# Substitutions in a minibinder against a pentatricopeptide repeat protein

A methionine lay at the centre of the binding site on this target, a pentatricopeptide repeat-containing protein from flowering plants. Its flexible, nonpolar side chain belonged to a hydrophobic patch edged with positive charges.

Target sequence: MPSADHYGIMVYLLGRAGRLDKAHGLIKSMPMRPNVGVWGALLLTCQLHSNVELGEIAAQHCIEMEPDSSGYCSLLANIYASAERWDDAKRLRKMMEETKLTKTPGCSWMEST

Starting minibinder, 64 residues: DFSKLSKEEKRILIKSIIKAAKVFKKSGKLDPEMLSIYRDTVEEIASGGDFKDLKEEFEEEVEN

Here is the predicted structure of the unmutated complex.
């Protein structure tokens, strides 16, 4: 049976090839809980292809698993910018800056939805 | 971008890809599109280098 790491490799390769829906479907088909590396693979490839919807989903999972990591919000902001969603990118970067000042982990805008 | 990887790093990466593909194949979960993506990725990493042994391993272990 493939491990979570084997799934992570395939998710990355599918996503890199532009097959983001298939990559997401593969994650949902996993017989065990995806680790942060698997969702991170989807997130990275969503940035590559400017896929906002799947990028938001992947980033939320990554942040929930590693709330003290700032990199996932930065990747999502880059996805917004690459999709010309400038107001969303600006809002997220402002919230990230405010989070550092208040020592509040994660992306607060994701928590309000 | 695979061009920034050393020869040893490329070999490690190709071996990891072959291992993952073999496990998916043995589990009955390696569909033709996944196989094609694994093959194309190995070819891309191996371009411009001497990786004939690893390309042969992929053909023997994954494609056969």
């Amino acid at each position: 049976m493939p491990s979570a790491d084997h799934y992570g490799i395939m998710v990355y390769l599918l996503g890199r090839a532009g097959r983001l829906d298939k990559a997401h479907g593969l994650i949902k088909s996993m017989p065990m809980r995806p680790n942060v590396g698997v969702w991170g693979a989807l997130l990275l490839t969503c940035q590559l292809h400017s896929n906002v919807e799947l990028g938001e989903i992947a980033a939320q999972h990554c942040i929930e698993m590693e709330p003290d990591s700032s990199g996932y919000c930065s990747l999502l902001a880059n996805i917004y910018a690459s999709a010309e969603r400038w107001d969303d990118a600006k809002r997220l970067r402002k919230m990230m800056e405010e989070t550092k000042l208040t020592k509040t982990p994660g992306c607060s805008w994701m928590e309000s939805t | 971008d695979f061009s920034k990887l050393s020869k040893e790093e490329k070999r490690i990466l190709i071996k990891s890809i072959i291992k993952a593909a073999k496990v998916f194949k043995k589990s009955g979960k390696l569909d033709p599109e996944m196989l094609s993506i694994y093959r194309d990725t190995v070819e891309e990493i191996a371009s411009g280098g001497d990786f004939k042994d690893l390309k042969e391993e992929f053909e023997e272990e994954v494609e056969n």

All structures and outcomes described here were computed from predicted interfaces, not measured.

That methionine, target M10, initially met F24 from the binder's first helix and M34, I37 and Y38 from its second. Binder A20, V23 and S27 covered target P2 and H6, while acidic side chains paired with target R16, R19 and K22. Each design was built on and compared with the best so far, called the parent.

## Design 1: V23A + M34E + S36Q

V23A + M34E + S36Q gave a predicted gain and became the parent. In the second helix, E34 traded methionine's contact with target M10 for packing against target L14 and K22, forming a salt bridge to the lysine. That charge pairing may have helped, though it was not tested alone. The smaller A23 still reached target P2 and H6, and position 36 had no lasting contact before or after.

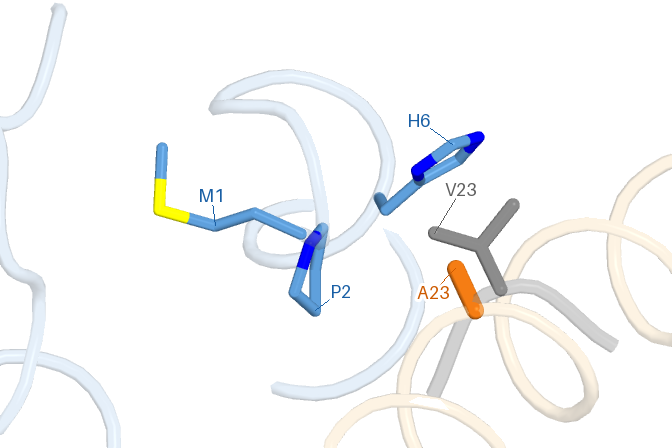
V23A beside target M1, P2 and H6, with the old side chain gray, the new one orange and target residues blue. Each close-up shows one of several predicted models, with close polar atoms joined by dashes; only those that persist from model to model count as bonds in the text.

## Design 2: I17L + A21Y + E33W

I17L + A21Y + E33W was far less likely to bind, by the model. In the parent, I17 rested on target L13, A21 grazed target M10, and E33 formed a salt bridge with target R19. The variant could not be placed reliably, so crowding by the aromatic rings and loss of the charge pair remained only possible explanations.

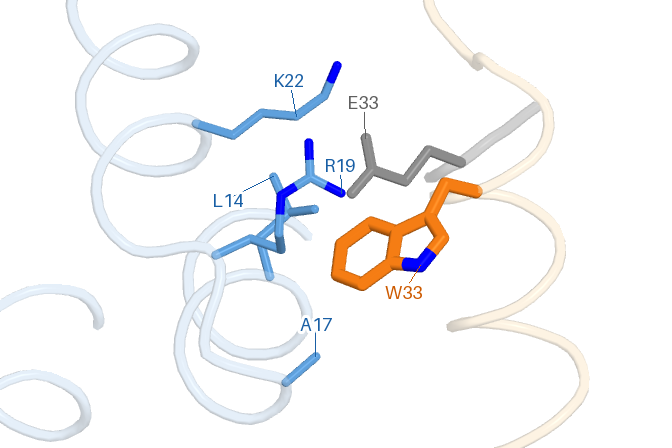
E33W with target L14, A17, R19 and K22.

## Design 3: S27A + K29L + E34M

S27A + K29L + E34M left the prediction essentially unchanged, and the parent stayed. A27 kept serine's contact with target P2, while loop position 29 exchanged a hydrogen bond to target Y7 for packing on that proline. M34 met target M10 and K22 without the salt bridge, and binder I17 left target L13. New nonpolar contacts may have offset the lost polar ones.

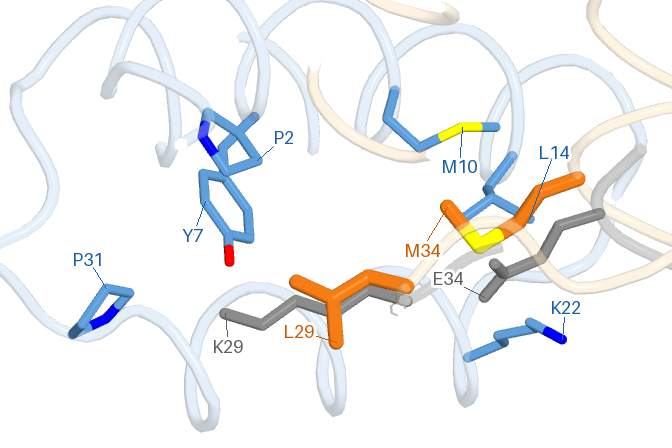
E34M and K29L among target P2, Y7, M10, L14 and K22.

## Design 4: K19T + A20E + A21I

K19T + A20E + A21I was computed to be strongly unfavorable. In the parent's first helix, A20 nestled against target H6, I9 and M10, while K19 and A21 only brushed the surface. No dependable pose emerged for the variant. Glutamate plausibly brought too much bulk and charge into alanine's snug space.

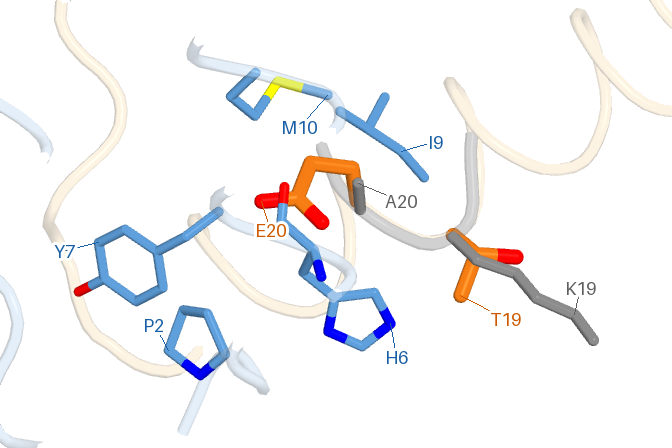
A20E and K19T, overlaid on the parent's pose, near target H6, I9 and M10.

## Design 5: L13F + S16K + K29L

L13F + S16K + K29L was expected to help, and all three substitutions were carried into the new parent. Binder F13 reached target Y12, where leucine had made no stable contact, and K16 lay against target I9, which serine had only skimmed. L29 again swapped target Y7 for P2. The aromatic ring and lysine's long hydrocarbon stem probably extended the first helix's packing, though their separate contributions were unknown.

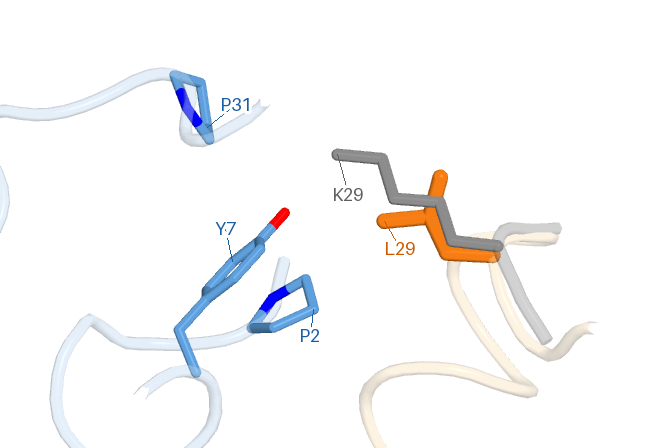
K29L beside target P2, Y7 and P31.

## Design 6: A20E + F24H + Y38R

A20E + F24H + Y38R produced a large predicted loss. All three parent residues had touched target M10, with F24 also spanning target P2, H6, Y7 and L26, and Y38 covering target L13 and L14. The model found no trustworthy arrangement, perhaps because polar and charged groups are costly to bury against a hydrophobic patch.

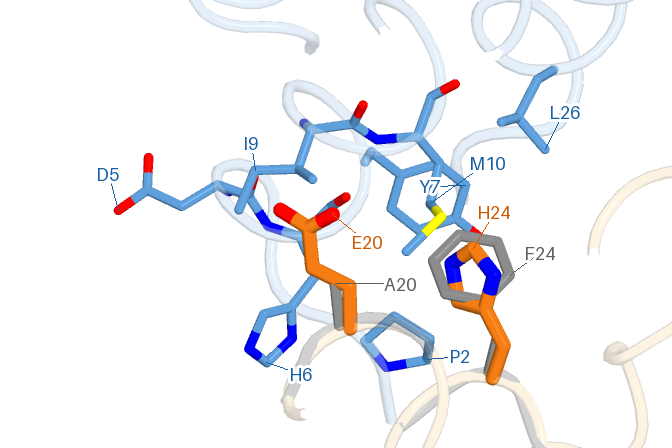
F24H and A20E, superimposed on the parent's pose, with target H6, Y7, I9 and M10.

## Design 7: K16E + F24Y + L29F

With K16E + F24Y + L29F, binding became much less likely, by the model. E16 scarcely reached target I9, Y24 lost target H6 while keeping phenylalanine's other partners, and both F29 and S27 lost hold of target P2. Tyrosine's added hydroxyl may have fitted poorly, but any of the substitutions could have contributed.

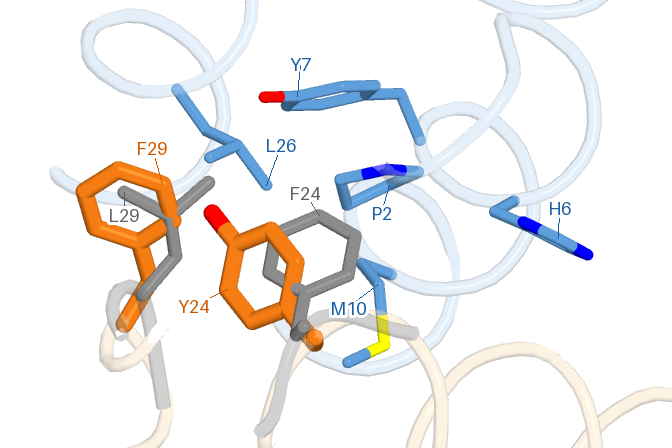
F24Y and L29F with target P2, H6, Y7, M10 and L26.

## Design 8: F2A + F24M + E44D

F2A + F24M + E44D was expected to hurt. Removing the ring at binder position 2 ended its packing on target R16, although the shorter D44 preserved the salt bridge to that arginine. M24 held target P2, Y7 and M10 but not H6 or L26, suggesting that a flexible chain filled this space less fully than phenylalanine.

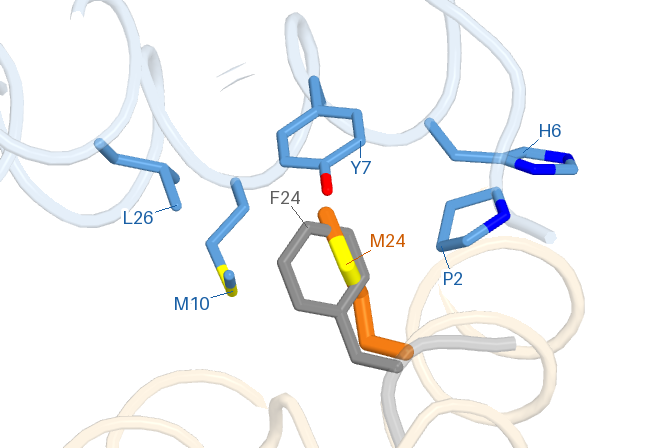
F24M among target P2, H6, Y7, M10 and L26.

## Design 9: F2Y + K16Q + L29V

F2Y + K16Q + L29V came out as a predicted loss. Y2 stayed against target R16 and added a hydrogen bond to it. However, Q16 only grazed target I9, the shorter V29 no longer held target P2, and binder E34 and Y38 left target L14. The added bond apparently did not compensate for changes elsewhere.

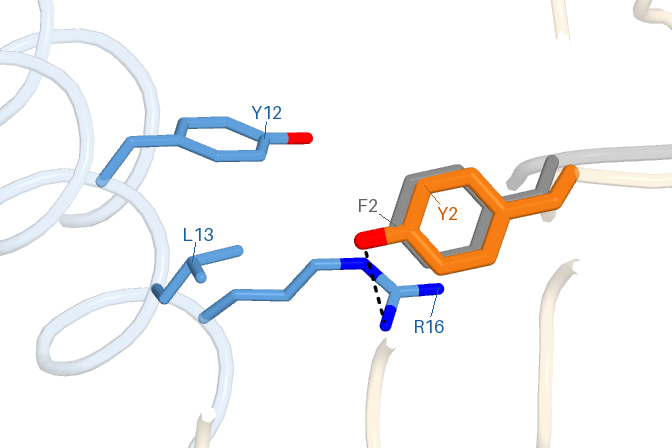
F2Y beside target Y12, L13 and R16.

## Design 10: K16S + A23V + E34M

K16S + A23V + E34M, which restored three starting residues, was computed to be highly unfavorable. S16 nearly lost target I9, while V23 kept alanine's partners. M34 shifted from target L14 to M10 and gave up the salt bridge to target K22. Since E34M had been tolerated in design 3, the missing bridge alone seemed an insufficient explanation.

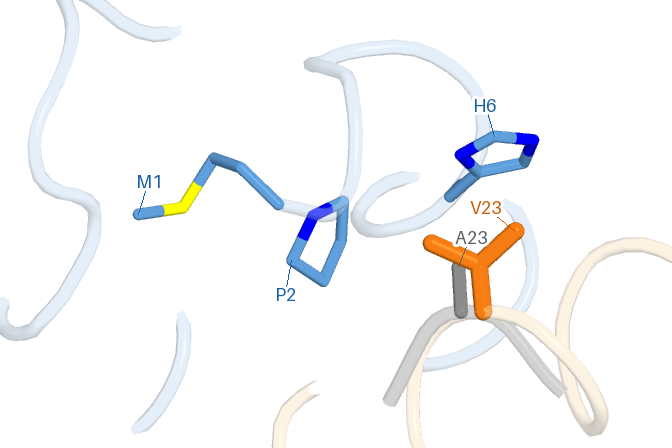
A23V next to target M1, P2 and H6.

## Design 11: A20V + I37Y + E44L

A20V + I37Y + E44L was expected to hurt considerably. Where isoleucine had touched target A17, Y37 also reached target L14 and R19, hydrogen bonding to the latter. Yet V20 lost target M10, L44 could not pair with target R16, and binder F13 and A23 lost their contacts. Branched valine may have pushed the first helix away from the surface.

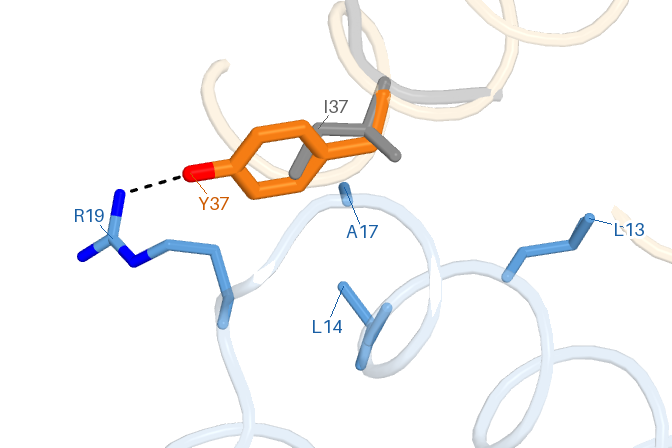
I37Y with target L13, L14, A17 and R19.

## Design 12: A23I + S27Q + E34L

For A23I + S27Q + E34L, the predicted loss was large. I23 retained target P2 and H6, Q27 added target M1, and L34 added target M10 while forfeiting the salt bridge. Binder K16, F24 and Y38 each lost some packing. Extra bulk at position 23 and lost charge at 34 could together have unsettled the fit.

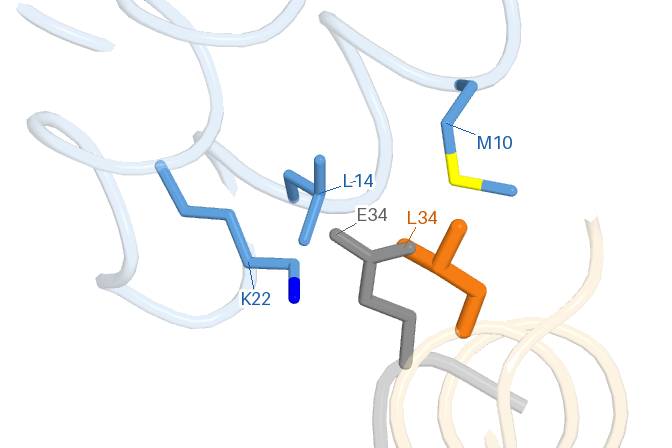
E34L beside target M10, L14 and K22.

## Design 13: S27A + I45L + E60D

S27A + I45L + E60D was computed to be roughly neutral and was not kept. A27 still touched target P2, while positions 45 and 60, in the second and third helices, remained without steady contacts. Several contacts shifted elsewhere, including the loss of K16's packing on target I9, a reason not to overinterpret any single one.

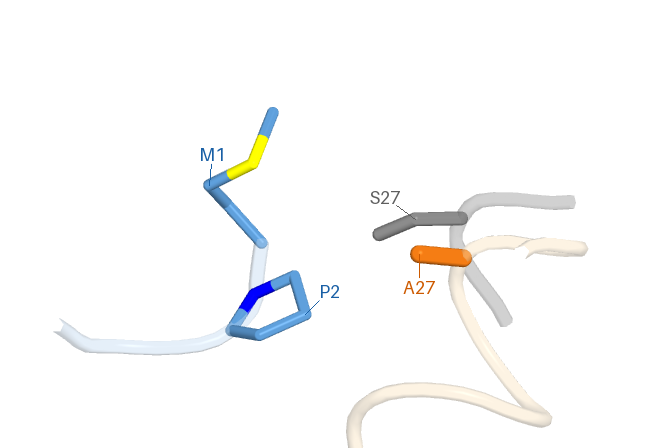
S27A near target M1 and P2.

## Design 14: K19Q + A23S + E44I

K19Q + A23S + E44I made little predicted difference, so the parent remained. Q19, like lysine, merely brushed target H6, and the small S23 preserved contact with target P2 and H6. I44 gave up the salt bridge to target R16, suggesting that this pair was dispensable here.

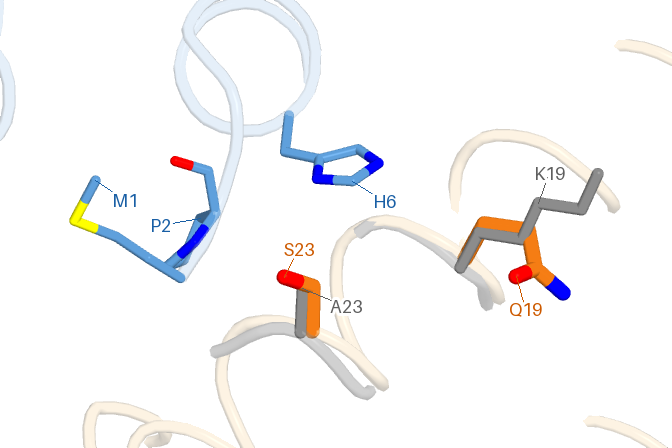
A23S and K19Q with target M1, P2 and H6.

## Design 15: A20H + A23Y + Y38F

A20H + A23Y + Y38F was much less likely to bind, according to the model. H20 hydrogen bonded to target H6 but lost target M10, Y23 lost target P2, and F38 lost target L14. Binder F13 also left target Y12, consistent with rings preventing the close approach that the alanines had allowed.

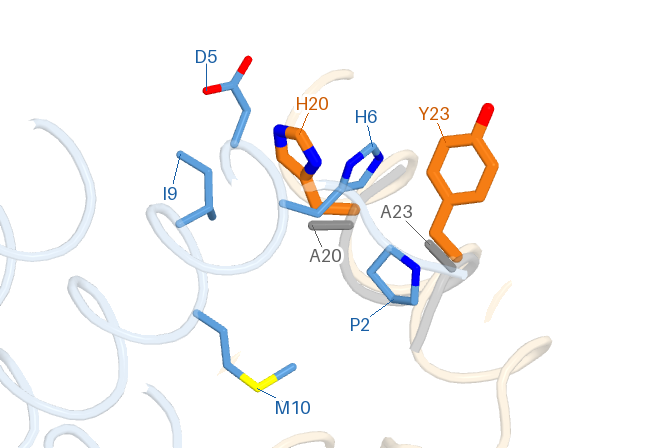
A20H and A23Y among target P2, H6, I9 and M10.

## Design 16: K19T + S27W + E34W

K19T + S27W + E34W was computed to be unfavorable. T19 stayed at the fringe of target H6, W27 added target M1, and W34 lay on target L14 and L26 instead of L14 and K22. Target K22 lost its salt bridges to both binder positions 31 and 34, which the new packing may not have repaid.

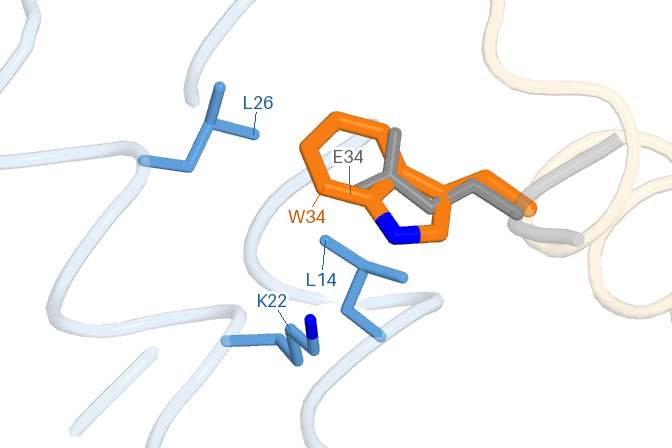
E34W beside target L14, K22 and L26.

## The resulting binder

Design 5 was the best overall, carrying L13F + S16K + V23A + K29L + M34E + S36Q. Its interface was confidently modelled, and its predicted gain over the start was large.

Final sequence: DFSKLSKEEKRIFIKKIIKAAKAFKKSGLLDPEELQIYRDTVEEIASGGDFKDLKEEFEEEVEN

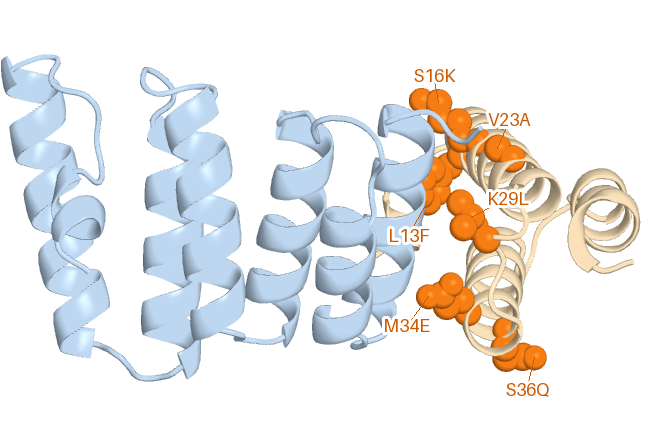
The whole final complex, with the target pale blue, the binder pale orange and side chains that differ from the start as orange spheres.

## What the predictions favored

Because substitutions always came in groups, preferences at single positions were inferences. The predictions favored a hydrophobic centre, with binder F24 and Y38 over target M10 and its neighbours, supported by I17, I37 and T41. They also favored small residues where the first helix approached target H6: alanine at 20, and alanine or serine at 23.

Around that centre, the preferred binder placed F13 against target Y12, the long K16 against target I9, L29 against target P2 and F2 against target R16. Acidic D31 and E34 complemented target K22, although methionine at 34 was tolerated in one combination. Alanine at 27 and isoleucine at 44 also appeared acceptable.

The changes to avoid, by the model, were bulk at 20 or 23, polar or charged replacements in the hydrophobic centre, and giving up F24. New hydrogen bonds did not rescue designs that lost packing elsewhere.